# Editing a minibinder against an HPr domain-containing protein

A histidine in a loop marks this site on the target, a bacterial HPr domain-containing protein. Nearby lie an arginine, a serine and a patch of nonpolar helical residues. All structures and binding effects here are model predictions, so experiments might show something different.

Target sequence: MAEKRITIKNKSGLHARPAAIFVQVANKYDSEIIVKKGKLEINGKSIMGILMLAAGKGSQVTLKVDGEDAEKAMAELEQVLAGELEEK

Starting binder: QDDDDDDEDEDEEQEDLLILFRLLLQQLIKEVIKLKKNGGDKKTIKKTVAYTLYRIFDEFKDDAKDEDLKEEIDEIVKKYWKKILKILS

Computed backbone of the complex, before any changes:
């Protein structure tokens, strides 16, 4: 199980476009993926969950990944949250 | 002639935008079906989905640079909302 606290660096936060990419990437892996903000835990493979998290720029989320491909999943998902996408 | 070369660069970005938008809406549909199947409250699901659609719509419409694309996003949202309402009915 891998667990990491990540600061959201996308200018608009975890809005619909980065959220879609996160979910798409998350679904590539067999690992279980949980995203936590405060007391709220959501399934990282769920688009409704990710968007309900309402993680704005500078928010800290905890990414929990458990599975055989967890290290690869963590690395790629961390890149998505670090703002590897184009920002306006 | 207004030129296909200009359109070609913007078209690739705008086509990627629509692909991602449709993917998001398909993911949303799958989640709504799952929530209803698991006995979720229809009112709560409808409110959550409406909020989610609004956020998706607002962002993708902002990213669309061209009025025809904005109109296409509007039509897609209306179509998926109707589909969601049928699932929840």
């Amino acid at each position: 199980m891998a667990e990491k606290r990540i600061t959201i660096k996308n200018k608009s936060g975890l809005h619909a476009r980065p959220a879609a990419i996160f979910v798409q990437v998350a679904n590539k892996y067999d690992s279980e993926i949980i995203v936590k903000k405060g007391k709220l835990e959501i399934n990282g493979k769920s688009i409704m969950g990710i968007l309900m998290l309402a993680a704005g720029k500078g928010s800290q989320v905890t990414l929990k990944v458990d599975g055989e491909d967890a290290e690869k999943a963590m690395a790629e998902l961390e890149q998505v949250l670090a703002g590897e996408l184009e920002e306006k | 002639q207004d030129d296909d070369d200009d359109d070609e660069d913007e078209d690739e970005e705008q086509e990627d935008l629509l692909i991602l938008f449709r993917l998001l809406l398909q993911q949303l549909i799958k989640e709504v079906i799952k929530l209803k199947k698991n006995g979720g409250d229809k009112k709560t699901i409808k409110k959550t989905v409406a909020y989610t659609l609004y956020r998706i719509f607002d962002e993708f419409k902002d990213d669309a640079k061209d009025e025809d694309l904005k109109e296409e996003i509007d039509e897609i949202v209306k179509k998926y909302w109707k589909k969601i309402l049928k699932i929840l009915s």

The binder lays two helices across the target's H15 to Q24 and K45 to M52 stretches. Each candidate is made from, and compared with, the working design, meaning the best so far.

## L24I and E31D

What do L24I and E31D do to affinity for the target? They raise it, the model predicts, and both are carried forward.

On binder helix 1, I24 still touches target A16 and A20 but leaves I47. D31 keeps the hydrogen bond to target S46 and adds bonds to the backbone of I47 and M48. The shorter acid may fit better there, though neither edit is tested alone.

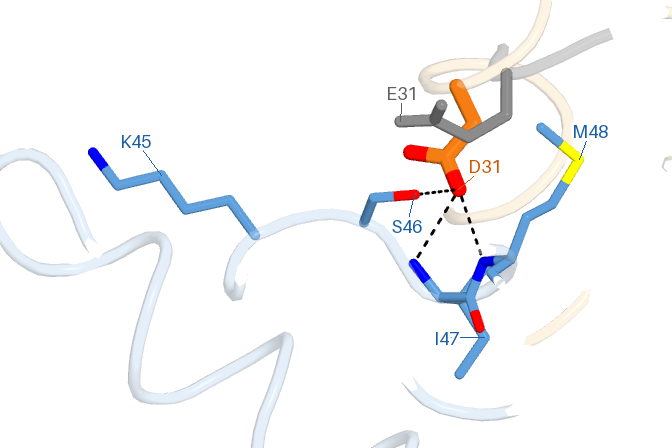
E31D, with the old side chain gray, the new one orange, and target K45, S46, I47 and M48 blue. The close-ups each come from a single predicted structure, whose polar contacts are dashed; the text counts only contacts that most of the models share.

## V49Y

Would V49Y make a stronger or weaker binder? Far weaker, by prediction.

V49, on binder helix 2, rests against target M48. With tyrosine, the model cannot place the binder reliably, perhaps because the ring has no room.

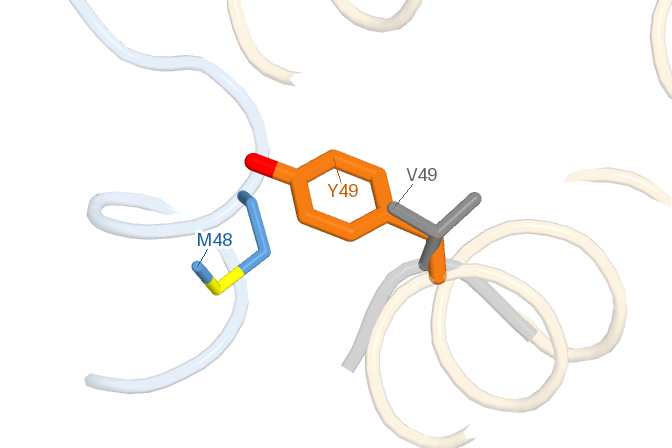
V49Y beside target M48.

## D31R

Does D31R make this a weaker binder? Yes, it is predicted to be much weaker.

D31 hydrogen-bonds to target S46 and the neighboring backbone, whereas arginine yields no dependable pose. A long, positive side chain probably cannot replace a compact hydrogen-bond acceptor.

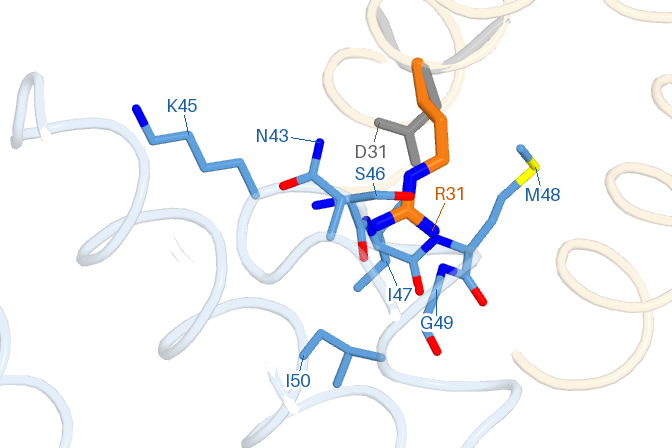
D31R laid onto the earlier design's pose, near target S46, I47 and M48.

## L23F

Is L23F a gain, a loss or a wash? A predicted wash, so L23 stays.

On binder helix 1, phenylalanine keeps leucine's contact with target Q24 and also reaches V23. Binder Q27 loses its hydrogen bond to the target's A20 backbone, which may offset the added packing.

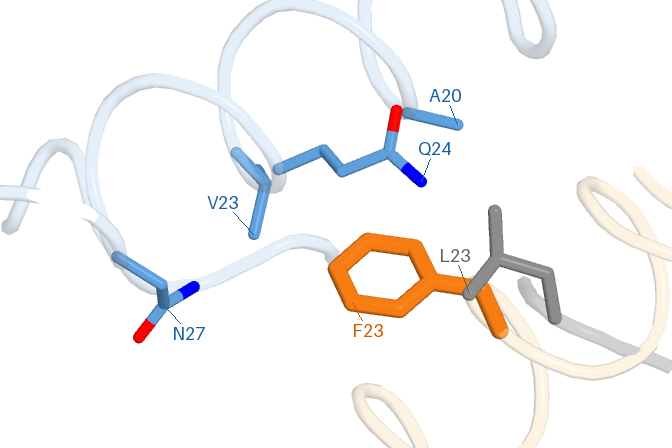
L23F with target A20, V23, Q24 and N27.

## I24F and D31E

Are I24F and D31E a good or bad idea for binding? A bad one, as predicted binding drops.

Beforehand, I24 touches target A16 and A20, and D31 bonds around target S46. Afterward, the binder's placement is uncertain. The ring may crowd the interface, the longer acid may fit less well, or both.

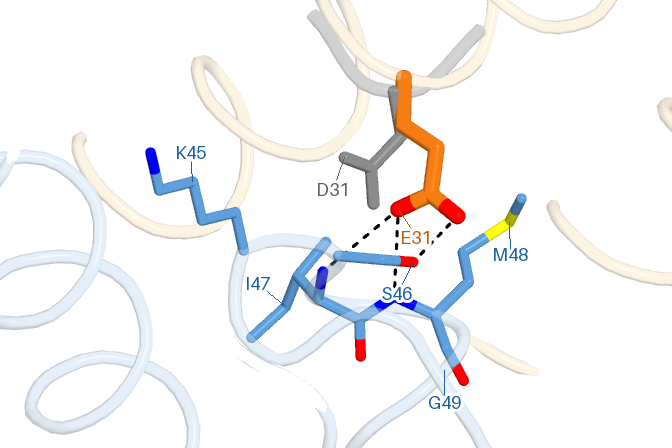
D31E near target S46, I47 and M48.

## L35E

How does L35E rate for binding? Most likely neutral, as modelled, and it is not kept.

L35, on binder helix 1, lies against target M48, which glutamate only grazes. Binder T52 gains contact with target L51, while binder T48 leaves M48 and Q27 loses its backbone bond. Close packing from position 35 seems dispensable.

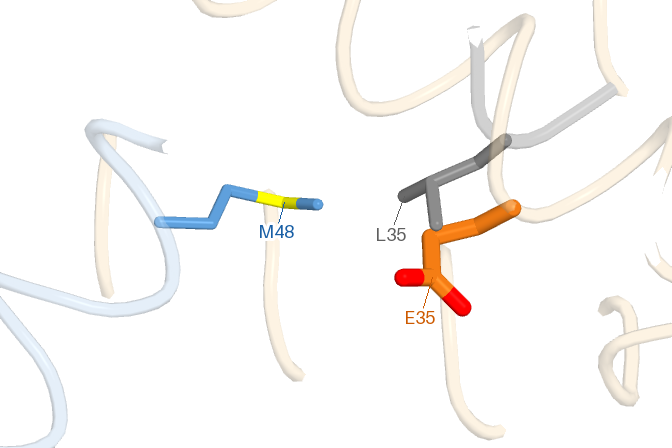
L35E next to target M48.

## R55Q

What does R55Q do to affinity? It leaves computed affinity about unchanged, and R55 remains.

From binder helix 2, arginine leans on target L51 and hydrogen-bonds to its backbone. Glutamine makes no lasting contact, suggesting that those interactions add little overall.

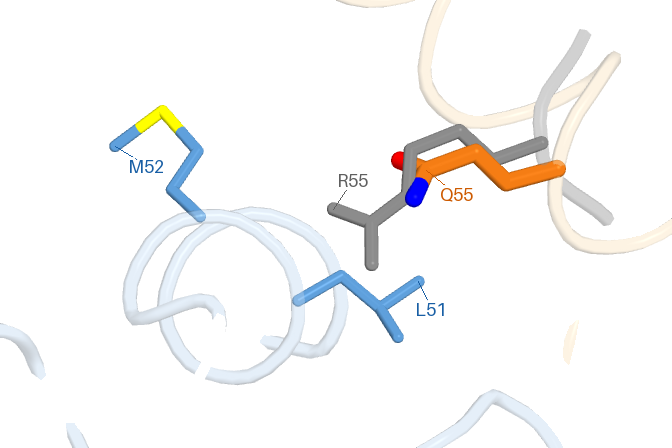
R55Q with target L51 and M52.

## F60Q

With F60Q, is the binder stronger or weaker? Neither: the prediction is comparable, so F60 stays.

Either side chain only brushes target A16 from binder helix 2. Binder E59 loses its hold on target H15, while binder T48 and T52 pick up target M52 and L51, respectively. These shifts may cancel.

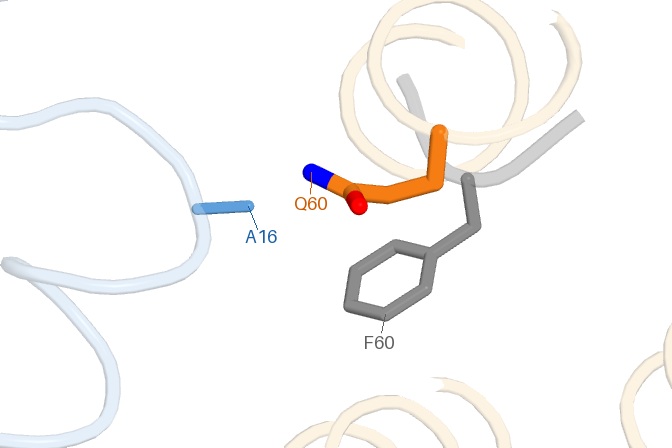
F60Q beside target A16.

## L28V

Does L28V weaken the binder? No, predicted binding is roughly equivalent, and L28 is retained.

Like leucine, valine reaches target I47 and M48 from binder helix 1, although binder L35 loses touch with M48. A smaller nonpolar side chain appears sufficient.

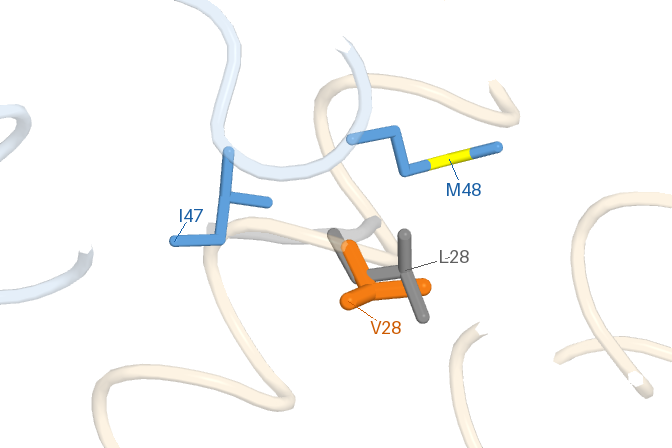
L28V with target I47 and M48.

## E59R and F60I

E59R with F60I: gain, loss or wash? A large predicted loss.

On binder helix 2, E59 hydrogen-bonds to target H15 and the A16 backbone, while F60 skims A16. The candidate has no trustworthy pose. Placing a positive charge near target R17 is a plausible cause, but F60I could contribute.

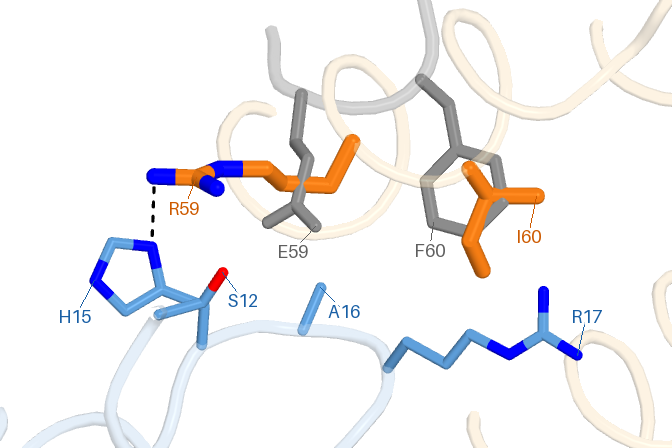
E59R and F60I with target S12, H15, A16 and R17.

## L20D

Is L20D a good or bad idea for binding? A good one: predicted affinity rises, and D20 joins the working design.

Leucine on binder helix 1 merely rests against target R17, whereas aspartate forms a salt bridge with it. Binder F60 also gains contact with R17. Pairing opposite charges is the likely benefit.

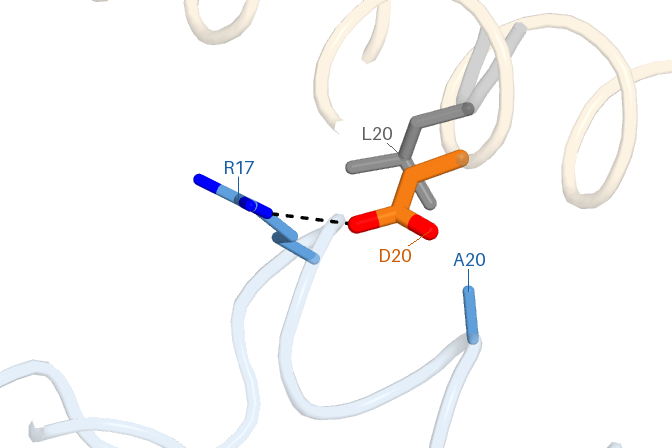
L20D with target R17 and A20.

## L23F and D63E

How do L23F and D63E rate together? Most likely harmful to binding, by the model's account, so the pair is dropped.

F23 touches target Q24 as leucine does, but binder Q27 again loses its bond to the target's A20 backbone. On binder helix 2, E63 forms a salt bridge with target R17, where D63 has no stable partner. These contacts do not clearly explain the decline.

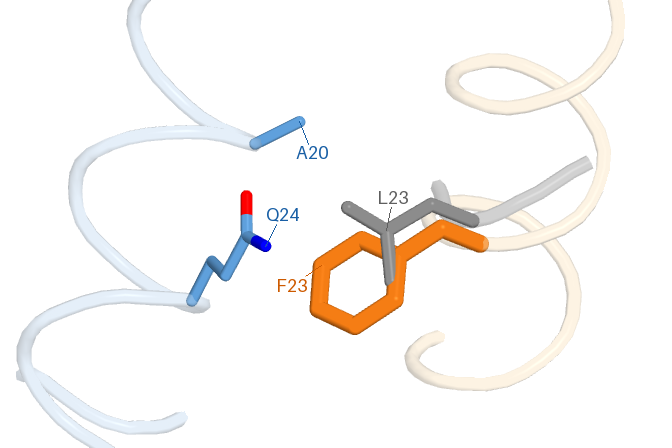
L23F beside target A20 and Q24.

## T52V

What does T52V do to affinity? It leaves the prediction about level, so the working design is unchanged.

Threonine on binder helix 2 hardly reaches target M48 and L51, while valine sits against both and M52. Binder T48 and Y51 also meet M52, but binder I24 loses a contact it now has with target I47. Extra contacts need not mean a better design.

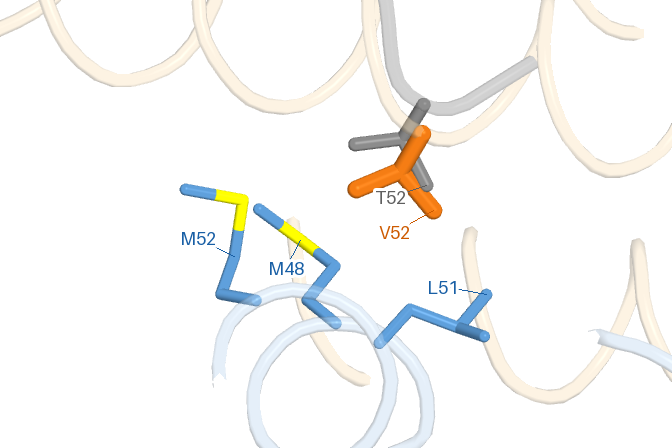
T52V with target M48, L51 and M52.

## D20N

Would D20N give a stronger or weaker binder? Weaker, the model predicts, so D20 stays.

The salt bridge to target R17 disappears, and asparagine finds no consistent contact. Because the two side chains are similar in size, this points to the charge as what matters.

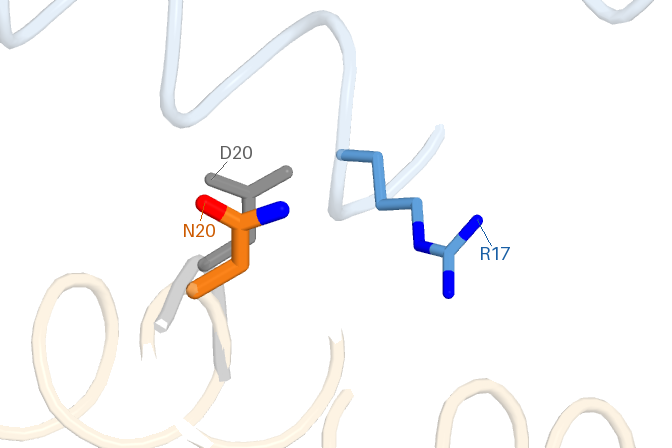
D20N beside target R17.

## I24A and D63E

Do I24A and D63E make a weaker binder? No, a stronger one by prediction, and both enter the working design.

I24 presses on target A16, A20 and I47, whereas alanine only brushes A20 and I47. E63 adds the salt bridge to target R17 that D63 lacks. Binder R55 gains packing against target L51, and binder E59 loses its hydrogen bond to target H15. Alanine may let the helices settle more favorably, but neither edit is isolated, and D63E also appears in a losing pair.

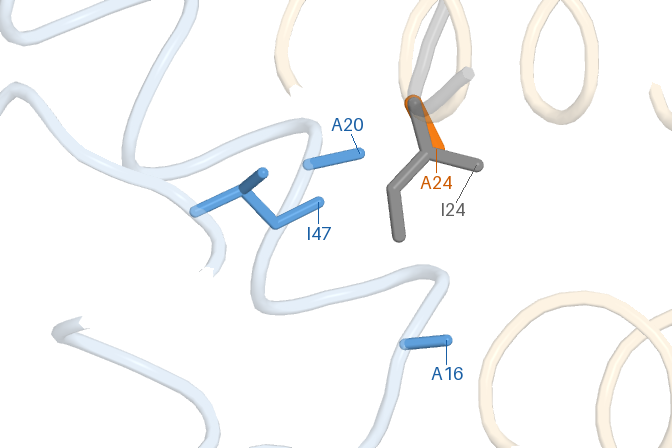
I24A with target A16, A20 and I47.

## L17W and A24G

Are L17W and A24G a gain, a loss or a wash? A heavy loss in computed binding.

On binder helix 1, L17 touches target R17 and A24 lightly meets target A20 and I47. After the edits, no reliable complex emerges. Tryptophan may be too bulky, and glycine tends to destabilize helices, so either could be responsible.

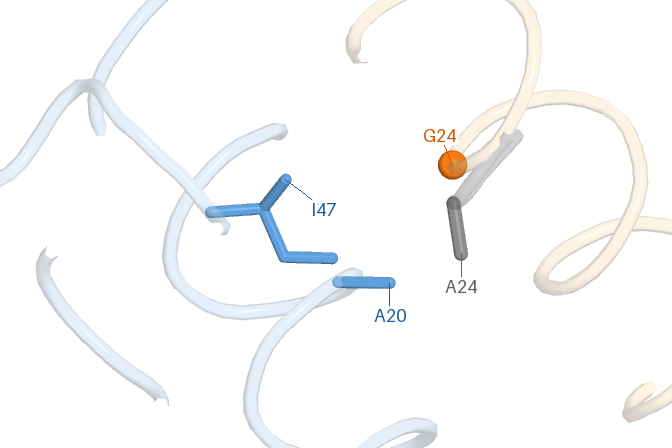
A24G laid onto the earlier design's pose, with target A20 and I47.

## T52V

With A24 and E63 in place, is T52V a good or bad idea for binding? A good one: modelled affinity rises, and the edit is kept.

Threonine and valine both contact target M48, and binder Y51 gains target M52. Swapping a hydroxyl for a methyl plausibly suits this nonpolar patch. Yet the Y51 contact also appears in the earlier, neutral T52V candidate, so the benefit seems to depend on the surrounding residues.

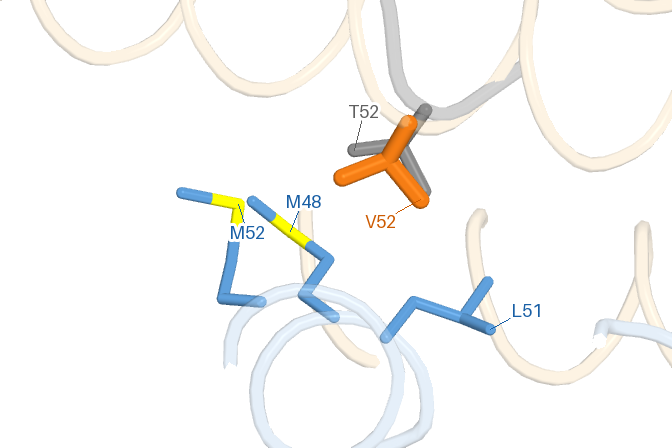
T52V near target M48, L51 and M52.

## What this target wants from a binder

That last candidate is the best overall. It carries L20D, L24A, E31D, T52V and D63E, and is predicted to bind far better than the start.

Final binder: QDDDDDDEDEDEEQEDLLIDFRLALQQLIKDVIKLKKNGGDKKTIKKTVAYVLYRIFDEFKDEAKDEDLKEEIDEIVKKYWKKILKILS

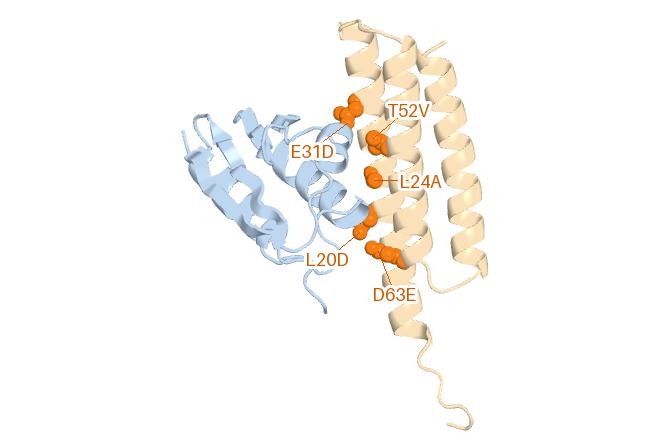
The whole final complex, with the target pale blue, the binder pale orange and side chains that differ from the start as orange spheres.

The predictions favor acidic anchors around a nonpolar center. Binder D20 and E63 pair with target R17, with the clearest evidence for D20. A short acid at binder position 31 meets target S46 and the I47 and M48 backbone. Binder E59 and Q27 hydrogen-bond to the backbone of target A16 and A20, respectively.

In the center, they favor a small alanine at binder position 24 and modest nonpolar side chains at 28, 49 and 52 around target M48. Binder Y51 covers target M52, and binder I56 meets target A16 and L51. Binder positions 23, 28, 35, 55 and 60 each tolerate the single edit tried.

The predictions argue against arginine at binder position 31, tyrosine at 49 and removing the charge at 20. Arginine at 59, tryptophan at 17, and phenylalanine or glycine at 24 are also suspect, though each is seen only alongside another edit.